# Side-chain recognition between a minibinder and an antibiotic biosynthesis monooxygenase

Target sequence: MFVVTRFRPPDRAALLADGAVLLDALRARPGFLGGEFGTAADDDGLCALLTTWEGVGAYRRALSAAEVKIAGAPVWVHAVDEPGVYLDS

Starting binder sequence: NILDMRYIKVIREQVGKFKAYMKRIRKTGKVTKDEIKYTKNYVGFLKIFISDLKEASEKDPGDKDIKQADKELEDLLPKAQQFYKDITQ

This is the structural model for those sequences.
Amino acid sequence: MFVVTRFRPPDRAALLADGAVLLDALRARPGFLGGEFGTAADDDGLCALLTTWEGVGAYRRALSAAEVKIAGAPVWVHAVDEPGVYLDS
Amino acid sequence: NILDMRYIKVIREQVGKFKAYMKRIRKTGKVTKDEIKYTKNYVGFLKIFISDLKEASEKDPGDKDIKQADKELEDLLPKAQQFYKDITQ
């Protein structure tokens, strides 16, 4: 399963820096399989965080971890309000 | 304990950024579509931060820093909600 979160930050450079810290915190969590933080090729105001997990439970437990909450607070506030969790078929 | 002192610090930094943002919008009288979306998201995250602080206060009822942070955010929430209404009219 994978998770995609898109962001429209007022300050792209700041979000990329904060996003890297968040990705490092997520990488340390049980059940993390991989991830990337990137910018849209055709939209300067759009960024995305892609992560893959062993399961939805691992992802939800990662969101509850103190290190992830600390790193995520300046990032999640810029998230587009849309479904982000994608399950296997 | 469940709530890390680093998380409280980050919450307060985000509150400071949001207050400065509101002050800037009030001074200029201009707001973008992306800033309206940011404000909506931030009101939602204030509720999450308050929930986290209340949970932490229940588990450490003698900690005055947690209680003070909770009070600050509870006082801010209705002001942020009113600000959102003001910029969307």

The target is an antibiotic biosynthesis monooxygenase from Geodermatophilaceae, or possibly one domain of it. Its site combines a helical stretch (A66, E67, K69, I70, A73, P74, W76) with loop residues (R8, V77, H78, A79, D81), giving a largely nonpolar surface flanked by charges. The 89-residue binder faces it with helices 1 and 2.

All structures and outcomes described here are computed predictions, and none has been checked by experiment. Each step is compared with the baseline, the best design up to that point.

## 1. R to K at position 6, D to P at position 52

In the model, these edits appear to impair binding severely. In the baseline, binder R6 on helix 1 forms a salt bridge with target E67 and rests against I70, while binder D52 on helix 2 pairs with target K69.

The variant cannot be placed reliably, so its contacts are unknown. Lysine keeps the positive charge, whereas proline removes a charge and tends to break helices. Proline is the likelier cause, although the edits are not separated.

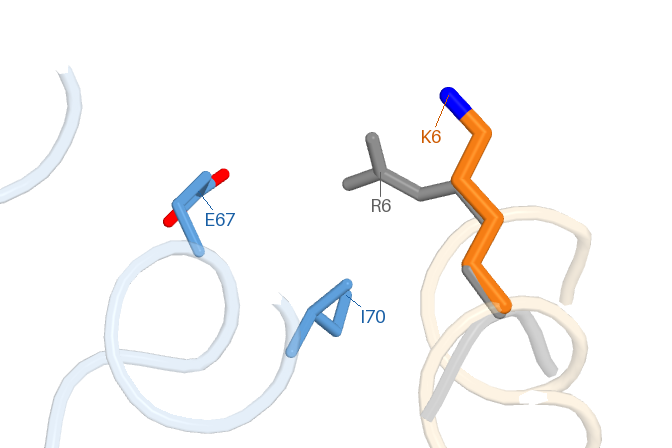
R to K at position 6, overlaid on the baseline pose, with the old side chain in gray, the new one in orange and target E67 and I70 in blue. Throughout, dashed lines are the polar contacts of just the one model drawn; only those that persist from model to model count as bonds in the text.

## 2. N to Y at position 41, F to S at position 49

The predicted outcome of these helix 2 edits is a large loss of binding. Binder N41 hydrogen-bonds to the backbone of target V77 and A79, and binder F49 lies against target A73.

No dependable binding geometry emerges for the variant. Tyrosine probably cannot reproduce the bonds of a short amide, and serine gives up a nonpolar ring, so either edit could be responsible.

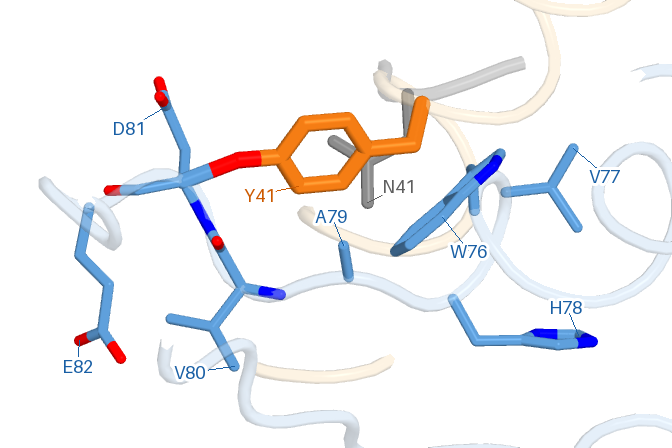
N to Y at position 41, beside the target stretch from W76 to E82.

## 3. Q to V at position 14, F to I at position 49

The modelled grip of this variant on the target loosens. Binder Q14 on helix 1 normally covers target A73 and P74, with binder F49 also meeting A73.

The new contacts are uncertain. Both replacements branch close to the backbone and have less reach, which may suit neither the helices nor the distance to the target.

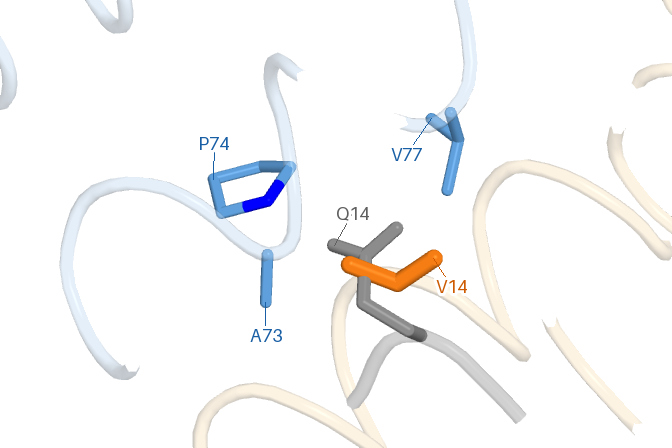
Q to V at position 14, with target A73, P74 and V77.

## 4. D to K at position 4, N to L at position 41

This pair appears to impair predicted binding greatly. Binder D4 on helix 1 has no lasting contact with the target, whereas binder N41 bonds to the target loop.

Leucine is close to asparagine in size, but its side chain cannot form hydrogen bonds. Together with step 2, this suggests that the amide matters, though the variant has no reliable pose and the charge reversal may contribute.

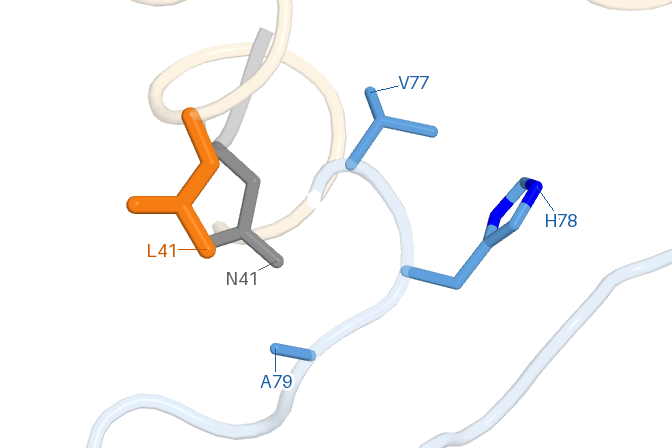
N to L at position 41, with target V77, H78 and A79.

## 5. Y to M at position 7, F to S at position 45

The computed outcome of these edits is a loss of binding. Binder Y7 on helix 1 lies across target K69 and I70, and binder F45 on helix 2 meets target W76 and V77.

Removing both rings plausibly leaves less nonpolar surface buried. With no trustworthy placement of the variant, the loss cannot be assigned to either edit.

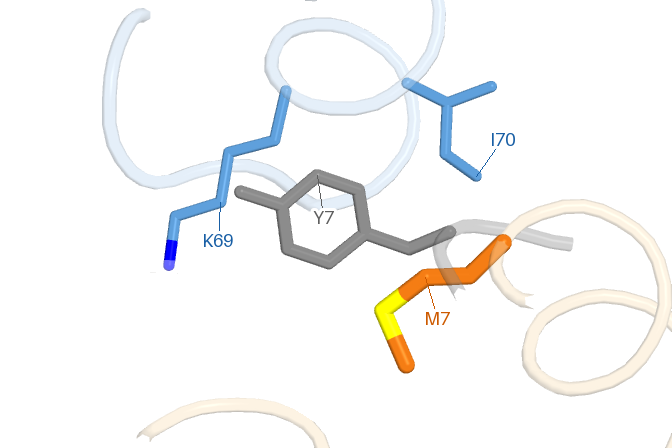
Y to M at position 7, with target K69 and I70.

## 6. Q to K at position 14, Y to N at position 38

The predicted grip of this variant loosens sharply. In the baseline, binder Q14 meets target A73 and P74, and binder Y38 on helix 2 leans on target V77 and H78.

Lysine would bring a charge to a nonpolar patch, and asparagine offers much less surface than tyrosine. Both explanations are tentative because the pose is unresolved. The starting design remains the baseline.

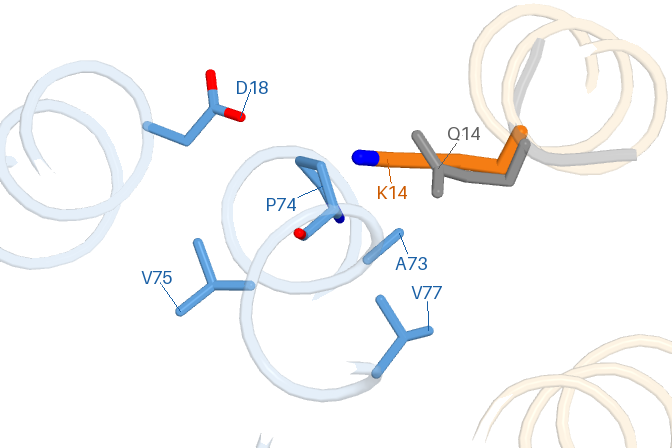
Q to K at position 14, overlaid on the baseline pose, with target residues including D18, A73 and P74.

## 7. K to Q at position 37

This edit appears to improve modelled binding greatly. Binder K37 on helix 2 has no steady partner, but Q37 settles against target D81. Nearby, binder K40 gains a salt bridge with D81, and binder N41 adds close contact with target V77, while binder Y42 draws away from V77.

Positions 37 and 40 are about one helical turn apart, so removing one positive charge may free the other lysine to pair with the aspartate. The edit is carried forward.

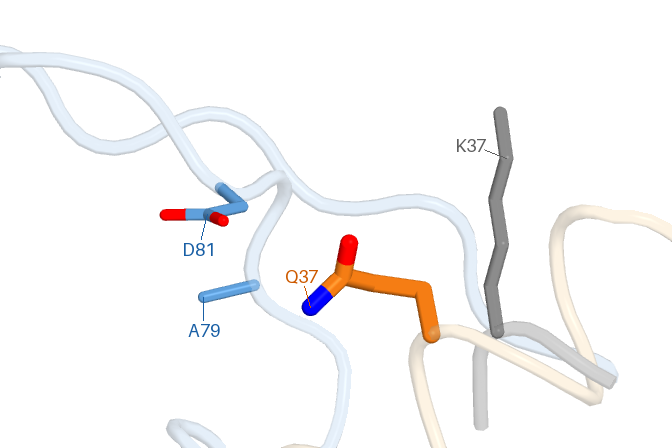
K to Q at position 37, with target A79 and D81.

## 8. Q to Y at position 37, F to Y at position 45

The expected outcome of these edits is a large loss of binding. Binder Y37 gives up the contact with target D81 and only grazes V80, while binder Y45 still meets target W76 and V77.

Binder N41 also loses its hydrogen bond to the V77 backbone. Added contacts from binder L3 to target A66 and from binder F49 to target A73 do not compensate. The larger side chains may disturb the fit along the loop, and neither is kept.

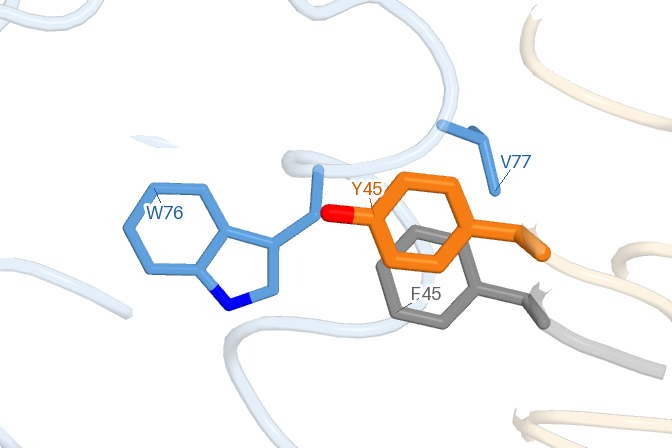
F to Y at position 45, with target W76 and V77.

## 9. R to A at position 6, Y to M at position 42

The computed grip of this variant tightens. Binder A6 forfeits the salt bridge with target E67 and scarcely reaches I70. On helix 2, binder M42 fits against target V77, which Y42 only brushes.

A flexible, nonpolar methionine may follow the shape of valine better than a rigid ring does, although this step alone does not separate the edits. Both enter the baseline.

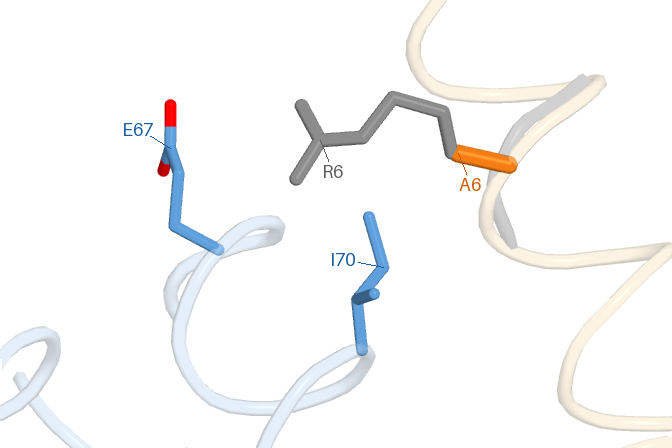
R to A at position 6, with target E67 and I70.

## 10. A to V at position 6, Q to L at position 14

These edits appear to have no real effect on predicted binding. Binder V6 makes fuller contact with target I70 than alanine does, binder L14 keeps glutamine's contacts with target A73 and P74, and binder F49 closes on A73.

The extra nonpolar contact brings no clear benefit, for reasons the structure does not reveal. The baseline is unchanged.

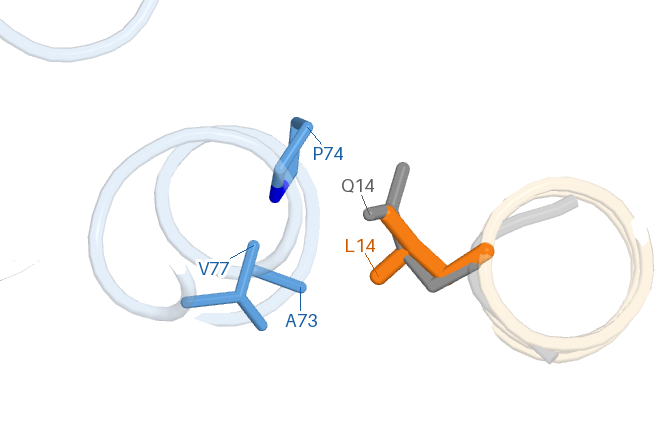
Q to L at position 14, with target A73, P74 and V77.

## 11. Y to T at position 21, F to W at position 49

The predicted outcome of this pair is a gain in binding. Binder position 21 on helix 1 has no stable target contact with either residue. Binder F49 only skims target A73 in the baseline, whereas W49 rests on target V77.

The larger indole plausibly extends the enclosure of V77 by binder Y38, N41, M42 and F45. An indirect effect of T21 cannot be excluded, and both edits are carried forward.

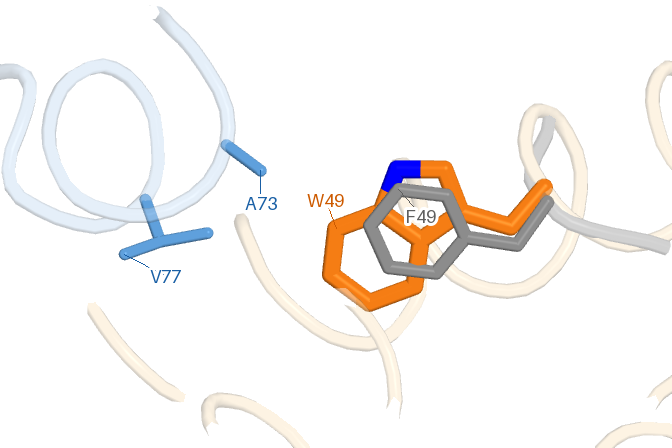
F to W at position 49, with target A73 and V77.

## 12. Q to S at position 14

The modelled grip of this variant neither tightens nor loosens. The shorter serine retains little of glutamine's contact with target A73 and P74, but binder W49 gains contact with A73. The tryptophan may make up for the lost surface. The baseline keeps Q14.

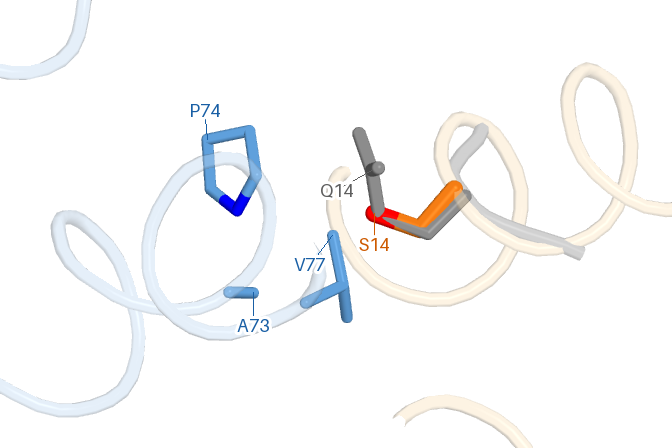
Q to S at position 14, with target A73, P74 and V77.

## 13. Q to Y at position 14, Y to I at position 38

In the prediction, these edits appear to impair binding severely. Binder Y14 meets target P74 and V77 instead of A73 and P74, and binder I38 hardly reaches target V77 and H78, which Y38 covers. Binder V10 also loses its contacts with target I70 and A73.

A ring at position 14 may push helix 1 away while the smaller residue at 38 uncovers the loop. Neither edit is retained.

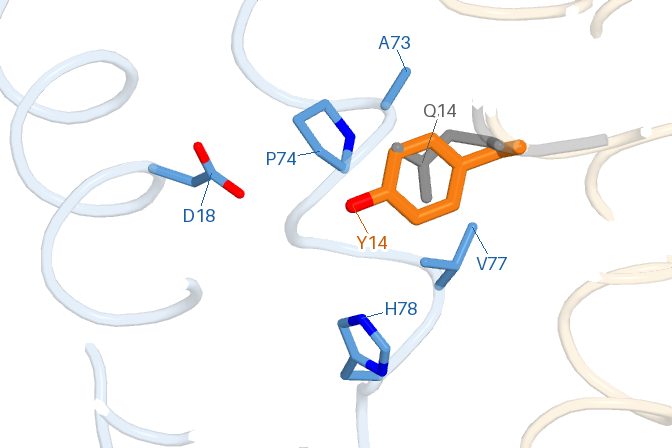
Q to Y at position 14, with target residues including A73, P74, V77 and H78.

## 14. A to R at position 6

The computed outcome of this edit is no real change in binding. Arginine restores the salt bridge with target E67 and the close contact with I70 that alanine lacks.

The ion pair may only just repay the cost of shedding water and ordering a long side chain. This also points to M42 as the likelier source of the gain in step 9. The baseline keeps A6.

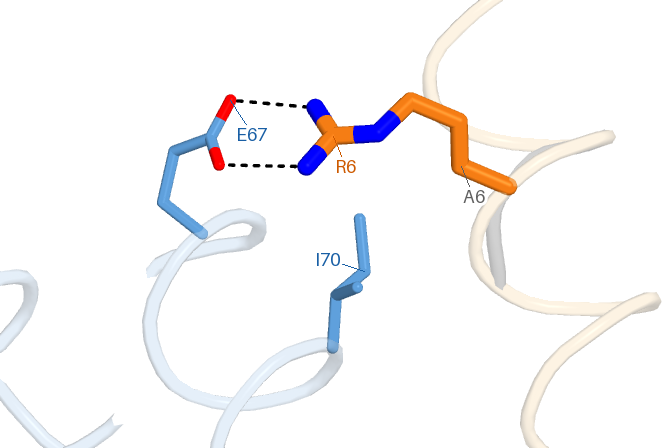
A to R at position 6, with target E67 and I70.

## 15. A to D at position 6, K to E at position 40

The predicted grip of this variant stays about the same. Binder D6, like alanine, only grazes target I70. Binder E40 replaces the salt bridge to target D81 with a nearby like charge.

Repulsion would ordinarily carry a cost, so the contacts do not explain the result, although water may screen the charges. It does suggest that the K40 salt bridge alone does not account for step 7. Neither edit is adopted.

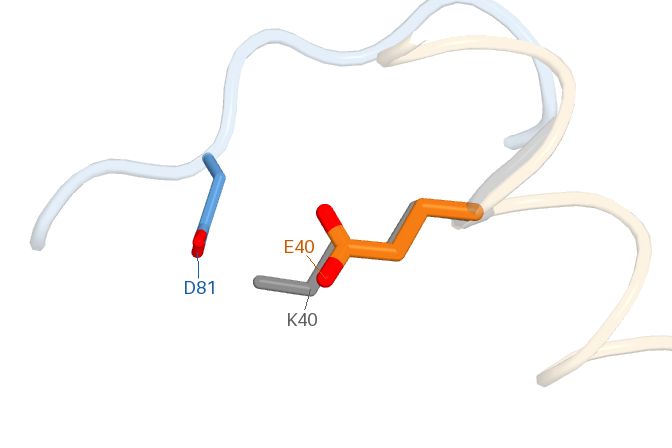
K to E at position 40, with target D81.

## 16. Q to F at position 14

This edit appears to impair modelled binding greatly. Binder F14 keeps contact with target P74 but loses A73. Binder V10 parts from target I70 and A73, and binder W49 from target V77.

The single edit isolates the cost of a ring here and echoes the loss of V10 contacts in step 13. Since serine and leucine are tolerated, rigid bulk is the likely problem. The baseline stands.

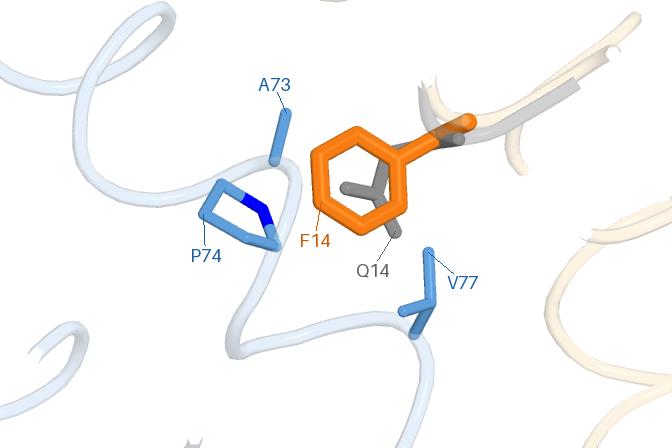
Q to F at position 14, with target A73, P74 and V77.

## The resulting design and what the target favors

The best design is the baseline set in step 11. It carries A6, T21, Q37, M42 and W49, has a confidently modelled interface, and is predicted to bind far better than the start.

Final binder sequence: NILDMAYIKVIREQVGKFKATMKRIRKTGKVTKDEIQYTKNMVGFLKIWISDLKEASEKDPGDKDIKQADKELEDLLPKAQQFYKDITQ

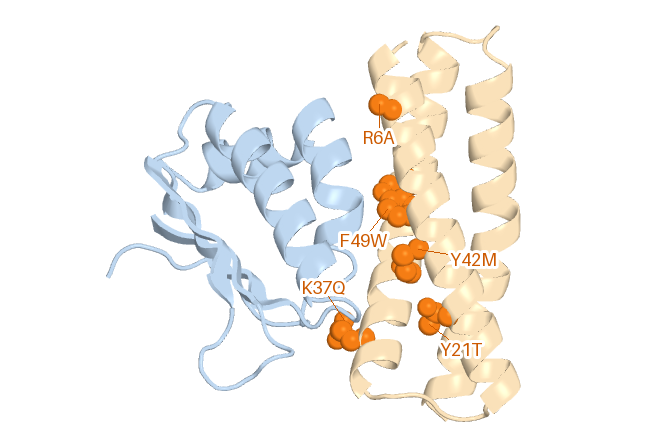
The final complex, with the target in pale blue, the binder in pale orange and side chains that differ from the start as orange spheres.

The predictions favor a binder whose helix 2 surrounds target V77 with aromatic and nonpolar side chains: Y38, F45, W49 and a flexible M42. Alongside them they favor neutral amides, with N41 bonding to the backbone of target V77 and A79, and Q37 lying against target D81. Of these preferences, only Q37 rests on a single edit.

On helix 1, binder L3, Y7, V10 and Q14 cover the surface formed by target K69, I70, A73 and P74. Binder D52 pairs with target K69 and binder D34 meets target R8, though neither is tested alone. Charge at binder positions 6 and 40 seems to matter little.

The predictions disfavor an aromatic ring at binder position 14, where glutamine, serine or leucine fits. With less certainty, because the edits come in pairs, they also disfavor replacing N41, shrinking the interface aromatics, placing tyrosines at 37 and 45, and putting proline at 52. Overall, they favor a close fit around the target's V77 loop over additional salt bridges at the edges.